Researcher: A phenylalanine stands among lysines and arginines at this site on a bacterial type II secretion system GspE N-terminal domain-containing protein.

The target is: MMSEQIGRILIRKKIISEADLKAAMERQQQEPGKYLGQILCEMGFPQSRIVRAIFSNNKRKRIGEILVDRGALAQETLDEYLLEQQALKKKGVYVPLGTLLVQRKIVSGENYLSALSAHFSMPVVSLVDCRASAALQRQIGEAFAARNRIVVLKSSPRQLTVAVAQPDPVVFEQLEKAMPKGKSILFCLAPPAAIESCLDRVYDPFNKNSLLY

The starting 63-residue minibinder is: SKEELKALLDDKEFLKLLGEDPELMMEFVDAVAEETGYDEEDDDEFEEMVFRKVLKVAEEEAQ

The two are predicted to dock like this:
């Protein structure tokens, strides 16, 4: 269901062909733990284009409606927090709805992240065993990684795996354009607090990768 | 109005805001489509142009 829906979106937006979708779905039957979007990225389709197509298709379907559809949020609760978001906006304070719902403990961070993962066809990664280092961060530029809250999890000649807090097609395309020919990027979702903790450990002057102390 | 919306596309600070919030970017694209009566194909071309302008501003800030 989810894979066919995303495939239809991508065909309607002219990102993939019917043949591309058929090939990706056949691969998915052999790897059922992968989202269709992950398989398409392995086939050479940039994740920034996939994420953009999903955003464009859902321009009237916000994260709150996705959460209601998944049973993680009641409609009347969504309506209440939309009014609060609007009131904050009139005071010059903009808080994304998902952030507000998680901050107020209306939706768990885990359920919010699961909804983003399923909706944008992106895997979730645990950062408990994060092995980020300054050397890994240099694969994408330490300043760029710090500014955009990106943690590089691993690098091989053919693939870079990174963790991000949210789908961000502008940042994704900037990074994709910077990669050498033949090297793909897999973008994984992780909790924002975990990403921040990981970045803090990488640049802590008492970190084991710094021998100055 | 359409002229006011087009003027925002030359506003670097506005484009920077759109780059930080993909949902806001899509709201802006939708608002222009409603004002102009775009069909689906015109809407896609406008969306791509907005994205390219936003990306250019983001790339300039990375330097």
């Amino acid at each position: 269901m989810m894979s066919e829906q995303i495939g239809r979106i991508l065909i309607r937006k002219k990102i993939i062909s019917e043949a591309d979708l058929k090939a990706a779905m056949e691969r998915q039957q052999q790897e059922p733990g992968k989202y269709l979007g992950q398989i398409l990225c392995e086939m050479g389709f940039p994740q920034s284009r996939i994420v953009r197509a999903i955003f464009s298709n859902n321009k009237r379907k916000r994260i709150g409606e996705i959460l209601v559809d998944r049973g993680a949020l009641a409609q009347e609760t969504l309506d209440e927090y939309l009014l609060e978001q609007q009131a904050l906006k009139k005071k010059g304070v903009y808080v994304p709805l998902g952030t507000l719902l998680v901050q107020r403990k209306i939706v768990s961070g885990e359920n919010y992240l699961s909804a983003l993962s399923a909706h944008f066809s992106m895997p979730v990664v645990s950062l408990v065993d994060c092995r980020a280092s300054a050397a890994l961060q240099r694969q994408i530029g330490e300043a760029f990684a710090a500014r955009n809250r990106i943690v590089v999890l691993k690098s091989s000649p053919r693939q870079l795996t990174v963790a991000v807090a949210q789908p961000d097609p502008v940042v994704f395309e900037q990074l994709e354009k910077a990669m050498p020919k033949g090297k793909s990027i897999l973008f994984c979702l992780a909790p924002p607090a975990a990403i921040e903790s990981c970045l803090d450990r990488v640049y802590d002057p008492f970190n084991k990768n710094s021998l100055l102390y | 109005s359409k002229e006011e919306l087009k003027a925002l596309l030359d506003d670097k600070e506005f484009l920077k805001l759109l780059g930080e919030d993909p949902e806001l970017m899509m709201e802006f694209v939708d608002a222009v489509a409603e004002e102009t009566g775009y069909d689906e194909e015109d809407d896609d071309e406008f969306e791509e142009m907005v994205f390219r302008k936003v990306l250019k501003v983001a790339e300039e800030e990375a330097q």

Modeller: All structures and binding effects here are computed, not measured, and may be mistaken. Initially, the binder's third helix lays P22 and M26 against that phenylalanine, target F55. Its fourth helix supplies F51 and several salt bridges.

Researcher: In trial 1, would the binder bind better or worse after G19→A, D44→E and F51→K?

Modeller: Far worse, by prediction. Binder G19 grazes target D168 and V170, D44 pairs with target K13, and F51 nestles among target R52, P169, V170 and E173. Trading that ring for a charge plausibly hurts, but the variant has no reliable placement. The start remains the incumbent, our best design so far.

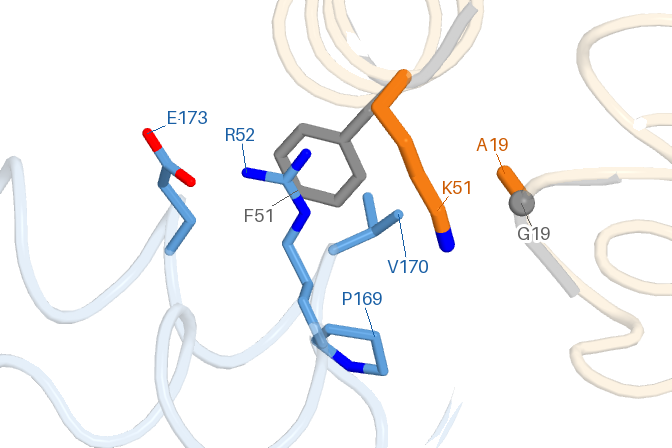
F51→K and G19→A laid onto the earlier pose, with old side chains gray, new ones orange, and target R52, P169, V170 and E173 blue. These views use one predicted model apiece and draw its polar contacts as dashes; the description keeps to bonds found in a majority of the models.

Researcher: Classify trial 2, with D43→I, R52→K, V54→I and L55→A, as affinity-enhancing, affinity-reducing or neutral.

Modeller: Predicted to be strongly affinity-reducing. In the incumbent's fourth helix, D43 pairs with target K59, V54 brushes target V170, and R52 and L55 both engage target E173. Losing charge pairing and leucine bulk may matter, though the new contacts are uncertain.

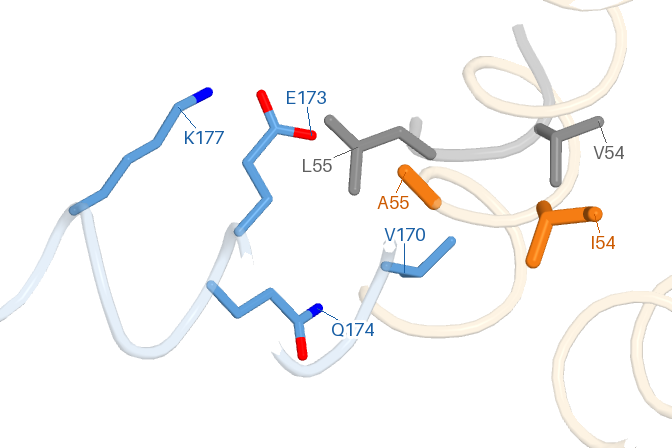
L55→A and V54→I beside target V170, E173, Q174 and K177.

Researcher: Your verdict on trial 3, D21→M, E40→Y, D43→Q and E48→Y: help, hindrance or neither?

Modeller: A large predicted hindrance, with no dependable pose. Binder D21 hydrogen-bonds to target Y94, E40 skims target R12, and D43 and E48 pair with target K59 and R52. Removing four acids probably weakens attraction to this basic surface.

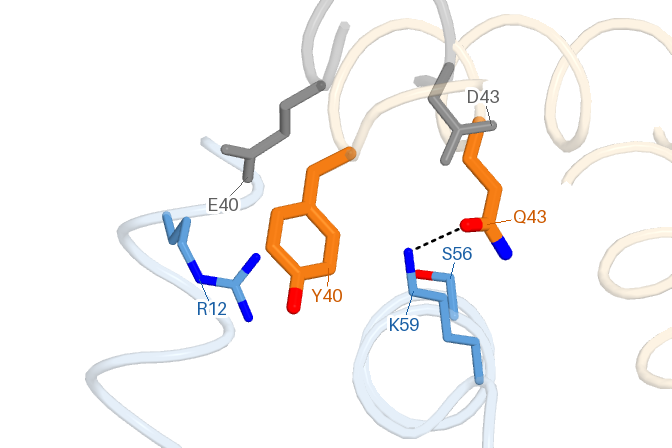
E40→Y and D43→Q with target R12, S56 and K59.

Researcher: What's the binding outcome of trial 4, D30→S, A58→L and E59→R?

Modeller: A steep computed reduction. Binder D30 rests against target K59, A58 grazes target V170 and Q174, and E59 pairs with target K177. Arginine could turn that last attraction into repulsion, but the variant's position is too uncertain to tell.

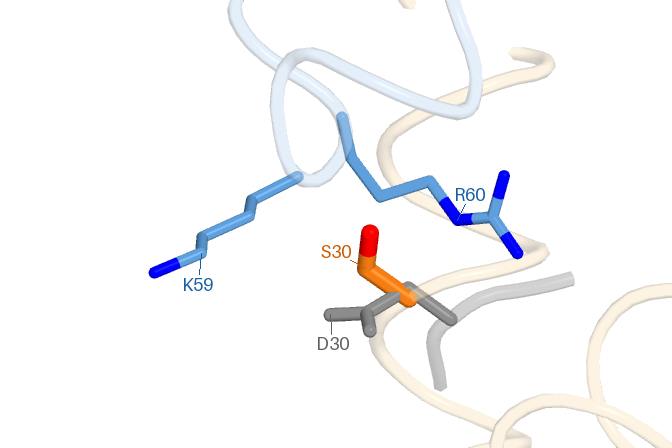
D30→S near target K59 and R60.

Researcher: Is binding better or worse in trial 5, after G19→A, M26→E and R52→K?

Modeller: Worse, the prediction says. Binder A19 keeps glycine's light contacts. M26 lies against target F55 and K59, whereas E26 meets F55 and S56, and a carboxylate probably suits the ring less. Binder K52 loses arginine's salt bridge to target E173, along with its unfavorable closeness to target R52. Binder D21's hydrogen bond also goes.

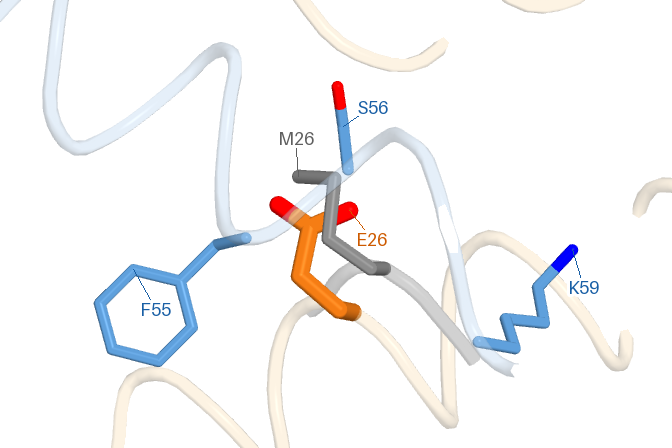
M26→E with target F55, S56 and K59.

Researcher: How would you classify trial 6, G19→W, E34→Q and E59→A?

Modeller: Sharply affinity-reducing, as modelled, so the start is still the incumbent. Binder G19 only skims target D168 and V170, as E34 does target R60. Tryptophan might crowd the interface, and alanine cannot keep E59's bridge to target K177, but no trustworthy pose settles the cause.

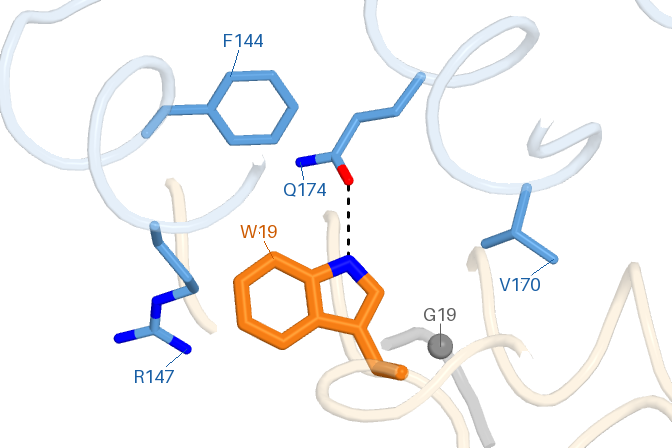
G19→W with target F144, R147, V170 and Q174.

Researcher: Are E20→N and E34→K, in trial 7, a help or a hindrance?

Modeller: A predicted help, and both enter the incumbent. Binder position 20, in the second helix, has no lasting target contact before or after, and K34 loses glutamate's faint touch on target R60. Elsewhere, binder E47 gains a bridge to target K13 and L55 reaches target Q174, while D43 loses its bridge. The replaced residues' own contacts don't explain the gain.

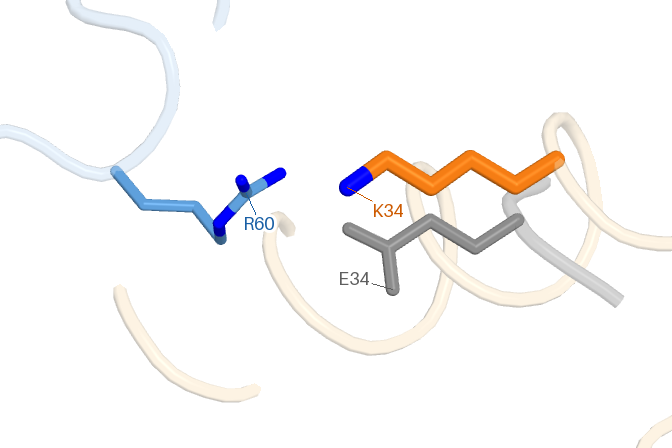
E34→K with target R60.

Researcher: What comes of trial 8, E48→V, L55→F and E59→L?

Modeller: A large reduction in expected binding. Binder E48 and E59 give up their bridges to target R52 and K177, and the binder sits differently. V48 now meets target V170, V171 and Q174. Position 55 leaves target E173 and Q174 for a hydrophobic group including I140, L160 and L175, while L59 finds target L136 and M179. These greasy contacts apparently cannot replace the original arrangement.

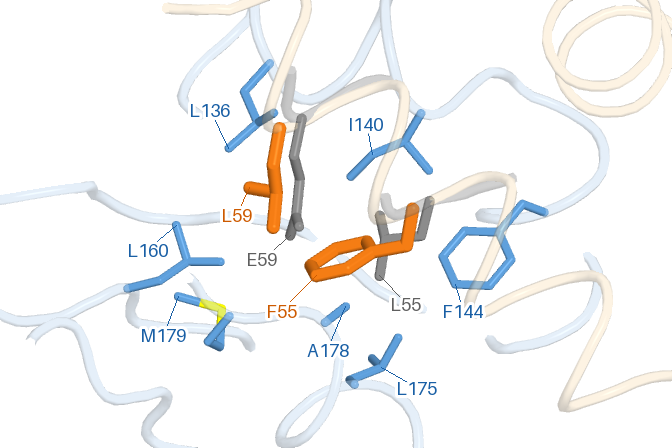
L55→F and E59→L, with the old binder laid onto the new pose, among target L136, I140, F144, L160, L175, A178 and M179.

Researcher: Would trial 9, G19→A, E23→W and T36→A, bind better or worse?

Modeller: Better, by prediction, and it becomes the incumbent. In the binder's third helix, E23 lies against target F55 alone, whereas W23 spreads across F55, R62, I63, L116 and F120. That broad ring is the likeliest contributor, though it isn't tested alone. Binder A19 still makes only glancing contacts, position 36 makes no steady ones, and E47 loses its bridge to target K13.

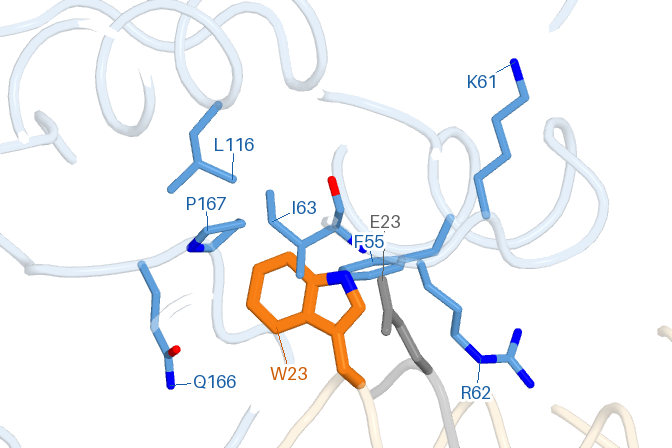
E23→W with target F55, K61, R62, I63 and L116.

Researcher: How does trial 10, D21→W and L55→E, classify?

Modeller: As heavily affinity-reducing in the prediction, with no credible placement. Binder loop residue D21 hydrogen-bonds to target Y94, and L55 leans on target E173 and Q174. Glutamate would put one acid beside another, a plausible penalty, although the bulky tryptophan may also contribute.

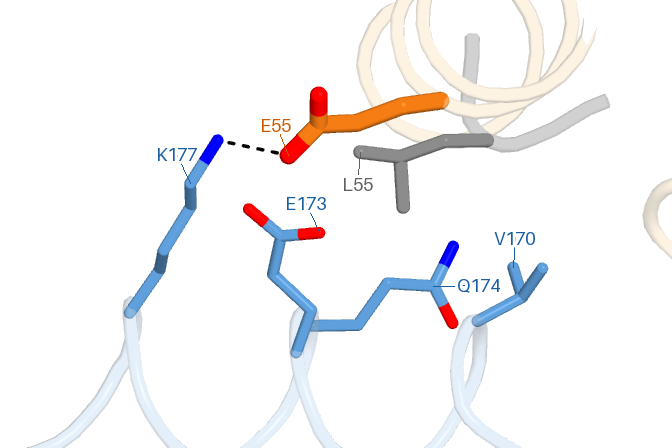
L55→E beside target V170, E173, Q174 and K177.

Researcher: What's your verdict on trial 11, P22→I, W23→E, D39→S and D43→E?

Modeller: A help, as computed, and all four carry forward. Binder I22 keeps proline's contacts with target F55 and P169. E23 surrenders tryptophan's reach but stays against target F55 and R62, forming a salt bridge with the arginine. Where D43 only brushes target R60, the longer E43 bridges to target K59. Loop position 39 remains uninvolved. Binder M26 gains target R52 and E41 pairs with target K14, while D21's hydrogen bond goes. Better charge pairing may outweigh the lost ring.

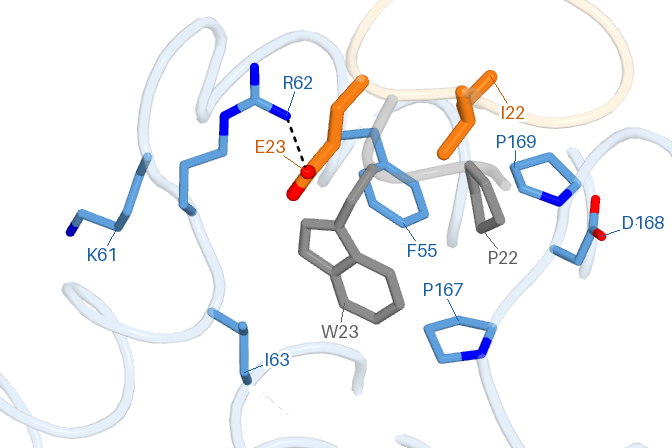
W23→E and P22→I with target F55, R62, I63 and P169.

Researcher: What's the outcome of trial 12, I22→F, M26→W and D30→Y?

Modeller: A reduction in modelled binding. Binder F22 adds contacts with target Q166, P167 and D168, while W26 keeps target R52 and F55 but drops S56. Y30 merely grazes target R60, where D30 bridges to both K59 and R60. Binder E23 and E41 lose their bridges too, although D21 regains its hydrogen bond. The added aromatic surface seems a poor exchange for those charge pairs.

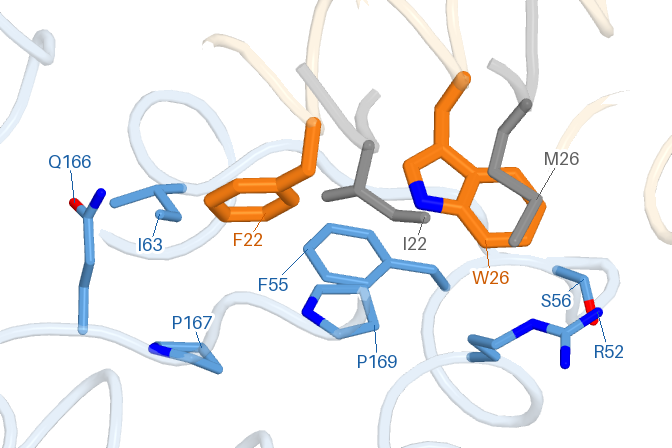
I22→F and M26→W with target R52, F55, S56, Q166, P167 and P169.

Researcher: Better or worse in trial 13, with L17→K, I22→P, E47→D and A58→L?

Modeller: Far worse, the prediction suggests. Binder position 17 still lacks steady contact, and 58 stays marginal. P22 keeps target F55 and P169 and adds D168, while D47 keeps the hydrogen bond to target S56 and adds a bridge to target R52. However, the binder shifts, and its E23 loses target F55 and R62, which may be the cost. Earlier incumbents carry P22, so proline alone is hard to blame.

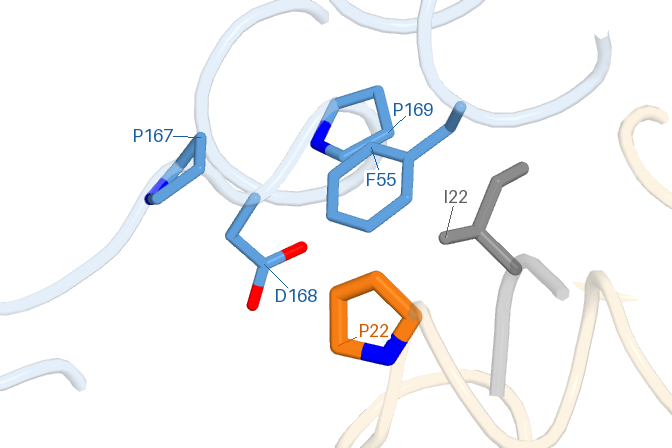
I22→P with target F55, P167, D168 and P169.

Researcher: Classify trial 14, E23→M and E59→A.

Modeller: Affinity-reducing, by prediction. Binder M23 touches target F55, R60, K61 and R62, but cannot form glutamate's bridge to R62. A59 loses the bridge to target K177 and scarcely reaches Q174. New contacts from binder E27 to target R60, and from L55 to target K177, apparently don't compensate.

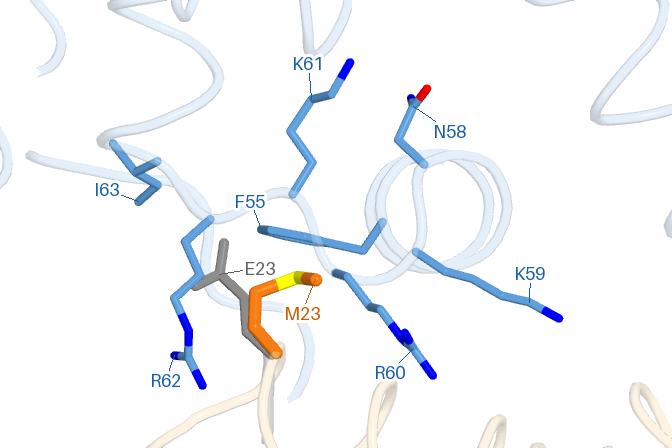
E23→M with target F55, R60, K61 and R62.

Researcher: Do the replacements in trial 15, E47→Y and E59→K, help or hinder?

Modeller: They're expected to hinder greatly, so the incumbent stands. Binder Y47 rests against target S56 without glutamate's hydrogen bond. Binder K59 loses the bridge to target K177, which it may repel, and only skims Q174. Binder D30 and A58 gain contacts with target R60 and Q174, but E23, M26 and E40 lose theirs with target F55, R52 and R12, respectively.

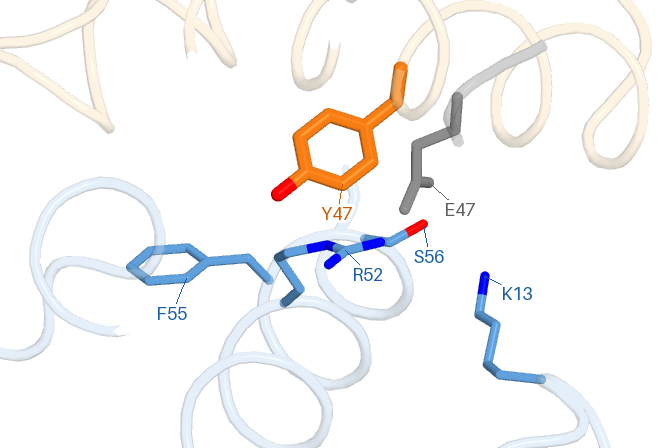
E47→Y with target K13, R52, F55 and S56.

Researcher: Which design is best overall?

Modeller: The one from trial 11, predicted to bind far better than the start, with a confidently modelled interface. It carries G19→A, E20→N, P22→I, E34→K, T36→A, D39→S and D43→E, with position 23 back at glutamate.

Its sequence is: SKEELKALLDDKEFLKLLANDIELMMEFVDAVAKEAGYSEEDEDEFEEMVFRKVLKVAEEEAQ

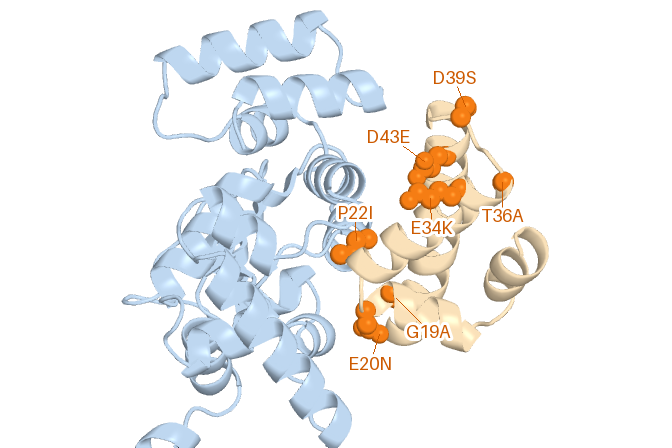
The final complex, with the target pale blue, the binder pale orange and side chains that differ from the start as orange spheres.

Researcher: What does this target want from a binder?

Modeller: The predictions favor compact hydrophobic contacts surrounded by acids. Binder I22 and M26 cover target F55, aromatic F51 sits by target P169 and V170, and L55 lies along target E173 and Q174. Position 23 accommodates tryptophan, or a glutamate that joins E27 in pairing with target R62. Binder D30 and E43 engage target K59, while E40, E41 and D44 meet target R12, K14 and K13. Binder E47 hydrogen-bonds to target S56, and E48 and E59 pair with target R52 and K177.

The predictions disfavor charges at binder positions 26, 51 and 55, and trading several paired acids for greasy or aromatic side chains. Every variant replacing binder E59 also fares worse. Because the replacements always come in groups, each single-position preference remains an inference.